# Mutating a minibinder against prophage protein gp45

A lone histidine offers the only aromatic ring at this site on the target, Mu-like prophage protein gp45 from Clostridia. The site is mostly strands, which a 71-residue minibinder meets with its second and third helices.

Target sequence: MWIAKNITKRNQAKSNCINAAISSANNSEITAVGRDGVSHLTIAAPSGISFSPKIDENAVVLKTESGDVCVGTIMDRVNPNDCPLPGELFLSNKNGTATIKLMADGKIEICGDVTINGKSV

Starting binder: SGEYVRELERLLAEYRRAKREGDEEAAERLEERLMEVLNRAFTAAWRAGDPEAEEVYAGYLLEYIAIKRSN

Backbone model:
Amino acid sequence: MWIAKNITKRNQAKSNCINAAISSANNSEITAVGRDGVSHLTIAAPSGISFSPKIDENAVVLKTESGDVCVGTIMDRVNPNDCPLPGELFLSNKNGTATIKLMADGKIEICGDVTINGKSV
Amino acid sequence: SGEYVRELERLLAEYRRAKREGDEEAAERLEERLMEVLNRAFTAAWRAGDPEAEEVYAGYLLEYIAIKRSN
């Protein structure tokens, strides 16, 4: 895989998987800029989950028969203090002001202004 | 439409200057403003069905990325 990836990066026109920089994200109207120009994207996420990427994020895009699909974004810059340890799962808005963290020791850490059915906790 | 071109050019010129001078506070403010304007510009071009405008705005995004990553 590693060697095949390096050998085939010259065959750009045949790749169904590309990188592109998010250029707009407004409701369901998401655009990104890659080497082949501007792409209009939909987001693929697990059922019941939705996210809107931030501009300048590096999107992984699959070109499908029904259109171009963003399957995720590559972390722009990884701060070790913000990264989960092996086996942990973190959810965060992009600026880090609201987070839910599933920790390796079993703790669920929730940070931010929490409401339940519109009532502050 | 080309209504965002002048603003993007102005913001990019200011951003390049801030980065060259090492003014990190100004650069951060200009990044936020650039992202706001780019978001509106690309959205408007898509809604108008204007791929030529999208290509112009793509040039500004790529310029921003190049400035941001230069060290």

All structures and binding changes here are computed by a model, not measured. Each mutant is made from the template, the best binder so far.

## Asn39Gln + Glu54Asn

Binder Asn39, on helix 2, touches target Ser24 and Ile55 and hydrogen-bonds to the Ala25 backbone. Glu54, on helix 3, touches target Val38 and hydrogen-bonds to His40. What happens when both change?

Result: The mutant ranks far worse and cannot be placed reliably. Either hydrogen bond may have suffered.

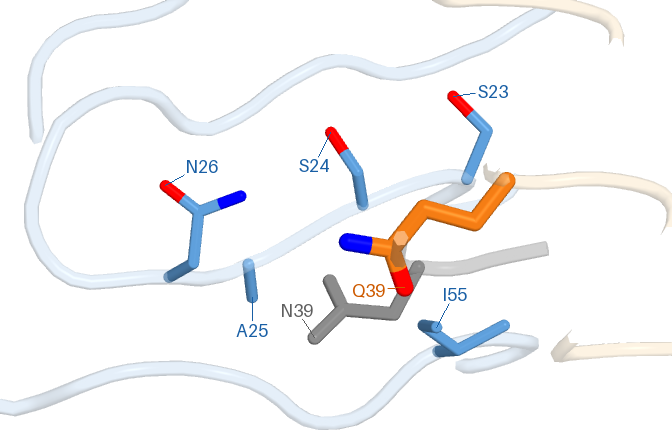
Asn39Gln near target Ser24, Ala25 and Ile55, with the old side chain gray, the new orange and target residues blue. These views use one predicted model apiece and draw its polar contacts as dashes; the description keeps to bonds found in a majority of the models.

## Glu54Asp + Leu61Phe

On helix 3, Glu54 reaches target His40, while Leu61 rests against target Ser23 and Val33. How do a shorter acid and a ring fare?

Result: They are predicted to impair binding. The pose is uncertain, leaving the cause open.

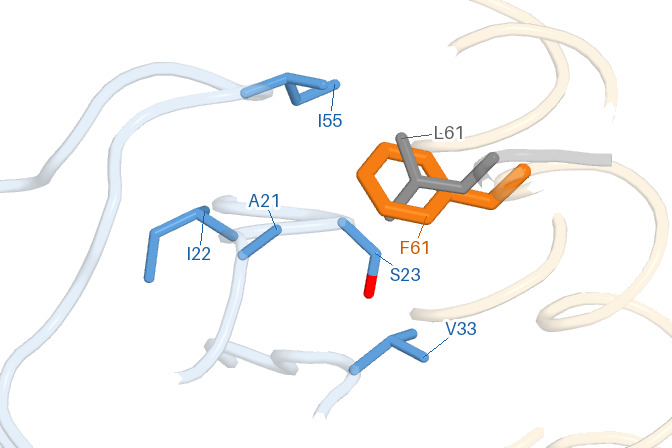
Leu61Phe near target Ala21, Ile22, Ser23 and Val33.

## Ile65Tyr + Lys68Asn

Farther along helix 3, Ile65 grazes target Ala21 and Asp56, and Lys68 forms a salt bridge with that aspartate. What comes of adding bulk and removing charge?

Result: The pair ranks far worse, with no dependable pose. Lost attraction to Asp56 is one possible cause.

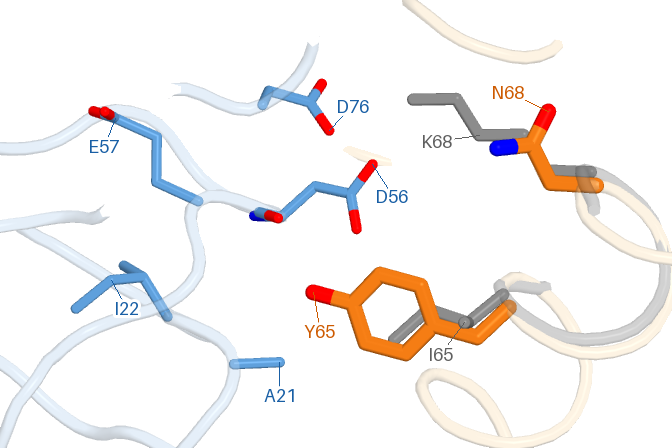
Ile65Tyr + Lys68Asn, laid onto the template's pose, near target Ala21 and Asp56.

## Leu62Ile

Leu62, on helix 3, lies against target Val33. Does moving its branch point matter?

Result: Predicted binding is essentially unchanged. Isoleucine only brushes Val33, suggesting that close packing here is dispensable. The template keeps leucine.

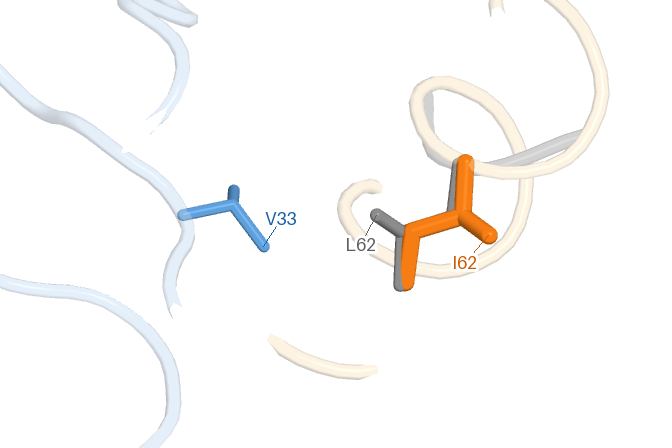
Leu62Ile beside target Val33.

## Lys68Gln

Binder Lys68 pairs with target Asp56. Can a neutral amide take its place?

Result: This mutation alone is predicted to impair binding severely, and no clear pose emerges. The positive charge probably matters.

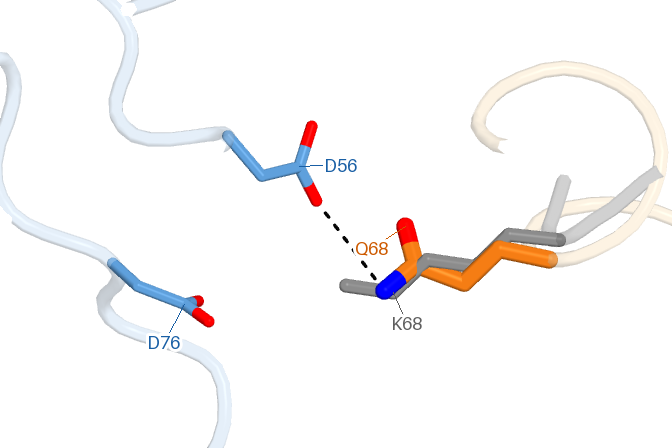
Lys68Gln near target Asp56 and Asp76.

## Glu55Asp

Binder Glu55, on helix 3, makes no lasting contact with the target. What does shortening it do?

Result: The mutant ranks about the same and is not kept. Aspartate merely skims target Val38, as befits a peripheral position.

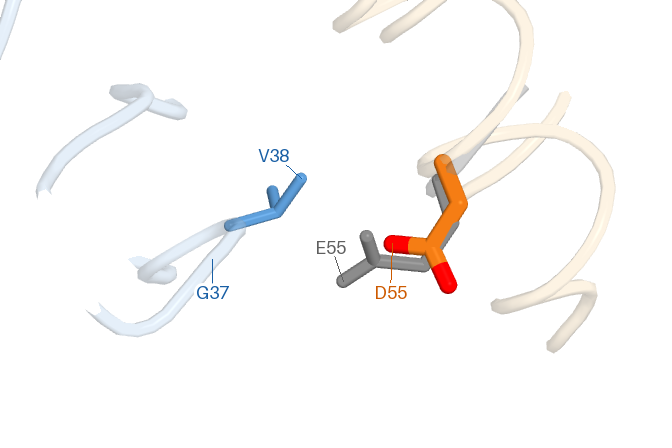
Glu55Asp near target Gly37 and Val38.

## Met35Arg

Met35, on helix 2, leans on Ile55 in a target loop. How does a long, positive side chain fare here?

Result: It ranks far better and becomes the template. Arg35 lies against target Lys54 and Ile55 and forms a salt bridge with Asp56, which also gains a hydrogen bond from binder Tyr64. These gains apparently outweigh repulsion from Lys54.

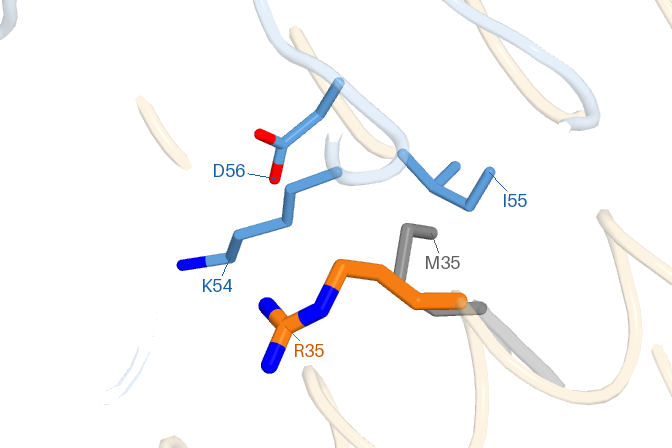
Met35Arg beside target Lys54, Ile55 and Asp56.

## Arg35Trp + Trp46Asp

Binder Arg35 pairs with target Asp56, while Trp46, also on helix 2, covers target Glu29, Ile30, Thr31 and His40. What if one gains a ring and the other trades its ring for an acid?

Result: Predicted binding falls sharply, and the placement is unreliable. Losing the salt bridge, losing tryptophan's broad surface or putting an acid near Glu29 could each contribute.

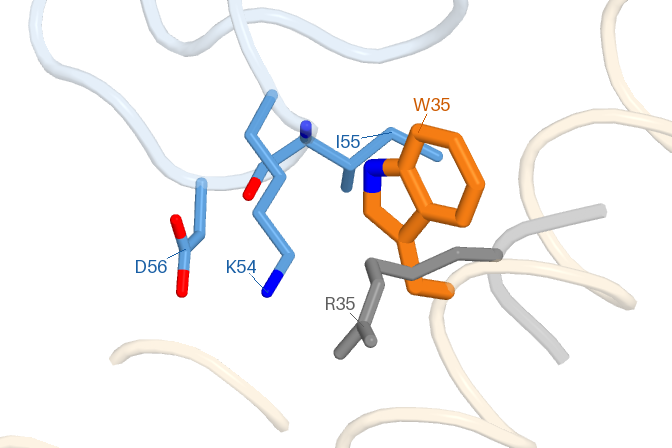
Arg35Trp near target Lys54, Ile55 and Asp56.

## Arg35Lys + Thr43Tyr

Binder Arg35 spans target Lys54 to Asp56, and Thr43, on helix 2, lightly touches target Ser24, Asn26 and Glu29. How do lysine and tyrosine compare?

Result: The mutant ranks worse. Tyr43 meets target Asn26, but binder Arg47 loses its packing against target Glu29. Lys35 keeps Ile55 without the salt bridge, so arginine's reach may matter, although neither mutation is isolated.

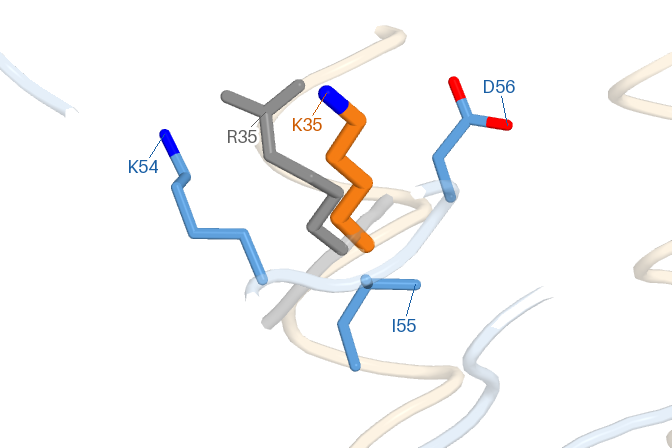
Arg35Lys near target Lys54, Ile55 and Asp56.

## Lys68Met

Binder Lys68 now shares target Asp56 with Arg35. Can an uncharged chain of similar length serve?

Result: Methionine is predicted to impair binding greatly. It scarcely reaches Asp56, which, as with glutamine, points to a need for charge.

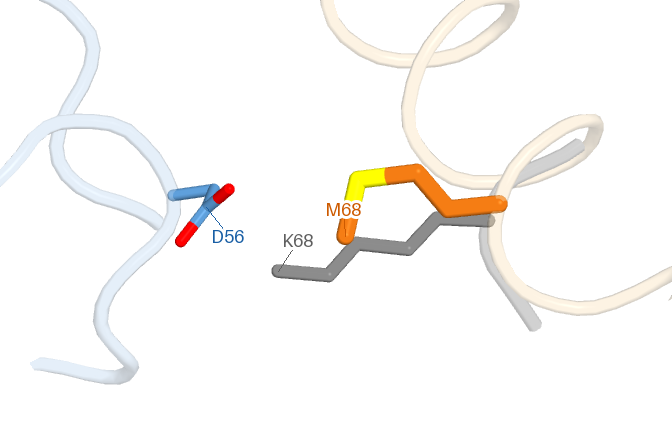
Lys68Met beside target Asp56.

## Leu38Phe + Leu61Phe

Leu38, on helix 2, grazes target Ser23, while binder Leu61 sits on target Ser23 and Val33. What do two aromatic rings bring?

Result: The pair is predicted to improve binding and becomes the template. Phe38 makes only glancing contact, whereas Phe61 extends onto target Ala21 and Ile22, and binder Ile65 settles against Ala21 and Asp56. Broader packing plausibly offsets two losses: binder Trp46's hydrogen bond to His40, and the salt bridge of Lys68, which still touches Asp56. Neither ring can be credited alone.

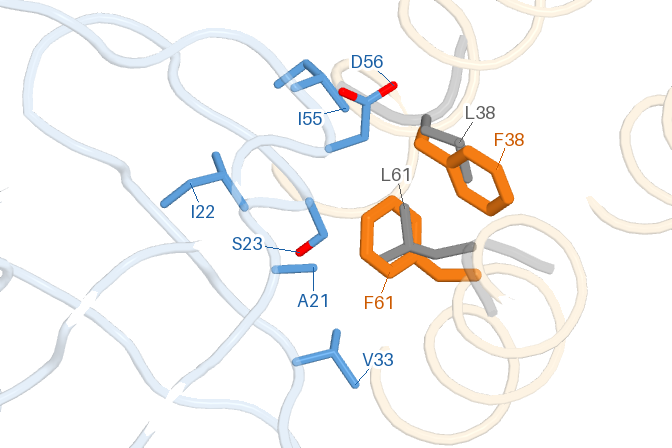
Leu38Phe + Leu61Phe near target Ala21, Ile22, Ser23 and Val33.

## Leu62Lys

Binder Leu62 still rests on target Val33. What does a charge do here?

Result: The ranking hardly moves, and the template stays. Lysine keeps the contact, presumably through its hydrocarbon stem.

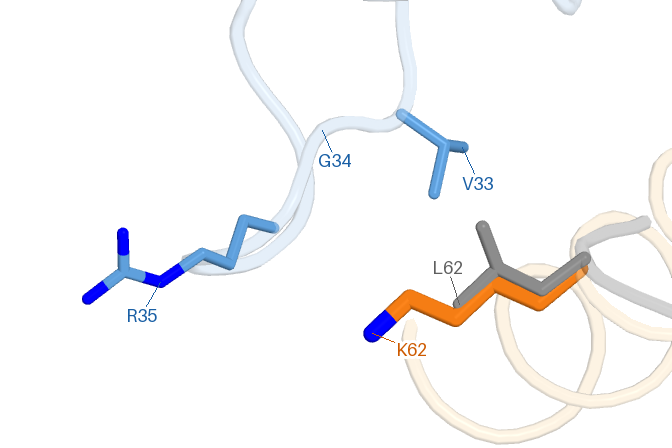
Leu62Lys near the target's Val33, Gly34 and Arg35.

## Asn39Arg + Arg69Trp

Binder Asn39 hydrogen-bonds to the target's Ala25 backbone, and Arg69, on helix 3, brushes target Ala21 and Asn58. How are larger residues received?

Result: This mutant ranks far worse. Arg39 keeps target Ile55 but trades the Ala25 bond for a backbone hydrogen bond with Ser24, while Trp69 only skims target Asp76. Arginine may fit asparagine's niche poorly.

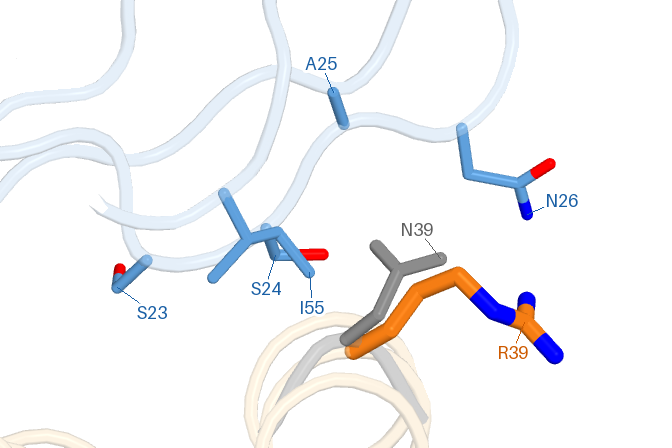
Asn39Arg near target Ser24, Ala25 and Ile55.

## Arg47Gln + Phe61Thr

Arg47, on helix 2, forms a salt bridge with target Glu29, and binder Phe61 covers target Ala21 to Ser23 and Val33. What follows from smaller, neutral replacements?

Result: A large loss of binding is predicted. Gln47 has no stable partner, and Thr61 retains only Ser23 and Val33. Both lost charge pairing and reduced packing probably contribute.

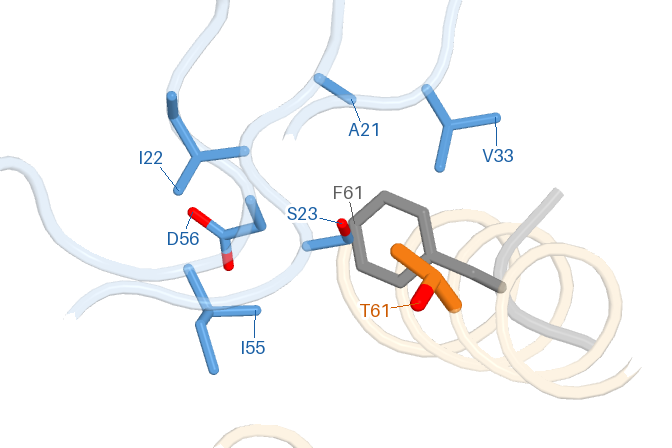
Phe61Thr near target Ala21, Ile22, Ser23 and Val33.

## Asn39Gln + Arg69Trp

Binder Asn39 holds the target's Ala25 backbone, while Arg69 grazes target Ala21 and Asn58. What if the tryptophan comes with a longer amide?

Result: The mutant ranks worse. Gln39 preserves the hydrogen bond, and Trp69 makes no steady contact. The contacts do not readily explain the decline.

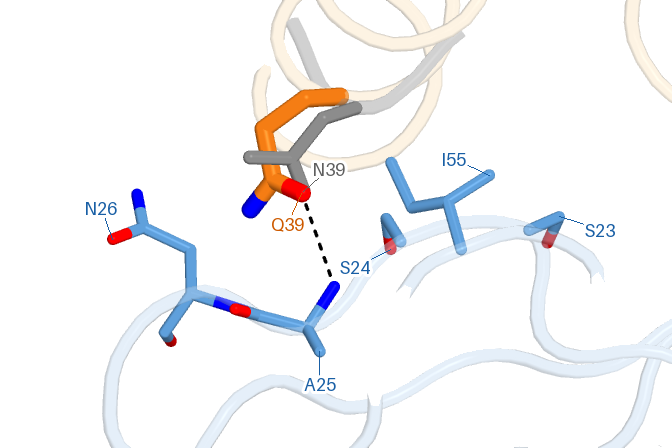
Asn39Gln near target Ser24, Ala25 and Ile55.

## Arg35Ile + Asn39Gly

Binder Arg35 and Asn39 both touch target Ile55, while bonding to Asp56 and Ala25 respectively. What happens without their polar groups?

Result: The mutations are predicted to impair binding heavily. Ile35 keeps only Ile55, Gly39 makes faint contact, and binder Ile65 loses its packing. The missing salt bridge and hydrogen bond are likely causes, and glycine may also loosen the helix.

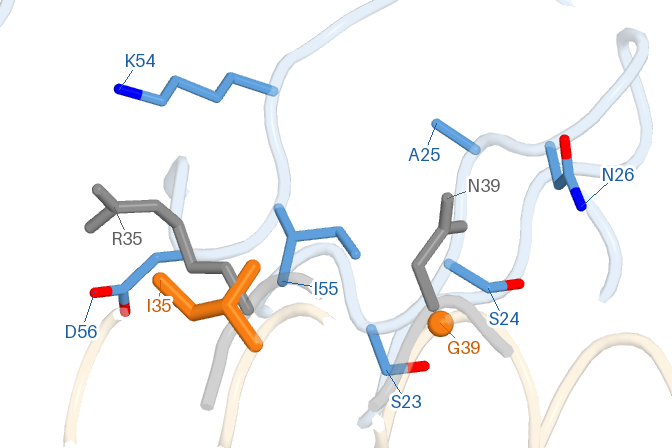
Arg35Ile + Asn39Gly near target Ala25, Lys54, Ile55 and Asp56.

## Phe42Gln + Arg47Lys

Phe42, on helix 2, lies over target Ser23 and Val33, and binder Arg47 pairs with target Glu29. How do an amide and a different base perform?

Result: They rank worse. Gln42 hydrogen-bonds to Ser23 but leaves Val33, and Lys47 hardly reaches Glu29. The new bond seems not to repay those losses.

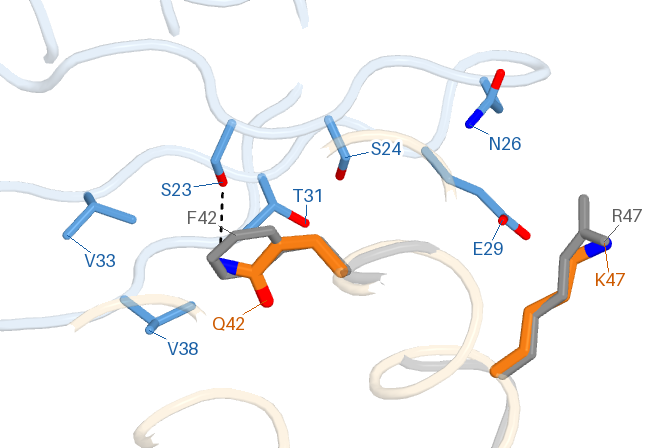
Phe42Gln + Arg47Lys near target Ser23, Glu29 and Val33.

## What this target wants

The best design carries Met35Arg + Leu38Phe + Leu61Phe. It ranks far better than the start, and its interface is predicted with confidence.

Final binder: SGEYVRELERLLAEYRRAKREGDEEAAERLEERLREVFNRAFTAAWRAGDPEAEEVYAGYFLEYIAIKRSN

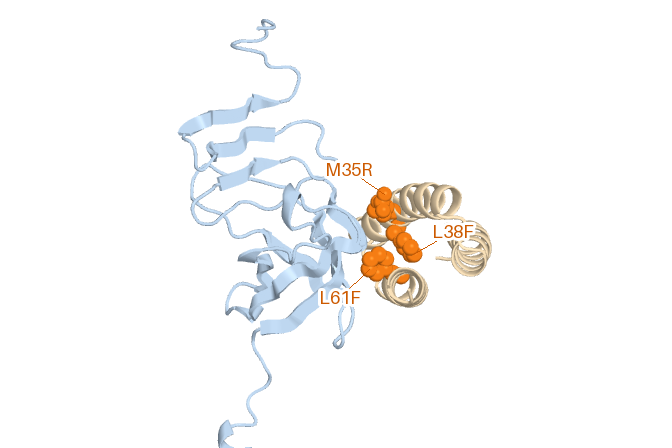
The final complex, with the target pale blue, the binder pale orange and side chains that differ from the start as orange spheres.

The predictions favor positive charge around target Asp56, supplied by arginine at binder position 35 and lysine at 68. They also favor aromatic cover for the target's strands: binder Phe61, introduced with Phe38, and Phe42 over target Ser23 and Val33, and binder Trp46 beside target His40.

Among the polar contacts, they favor keeping binder Asn39 at the target's Ala25 backbone, Arg47 at target Glu29 and Glu54 at target His40. The evidence for these, as for the rings, comes from paired mutations and is less direct.

Binder positions 55 and 62 tolerate the substitutions tried. The clearest thing to avoid is a neutral residue at 68, and the predictions also discourage replacing Arg35, resizing Asn39 or trading the interface rings for small polar side chains.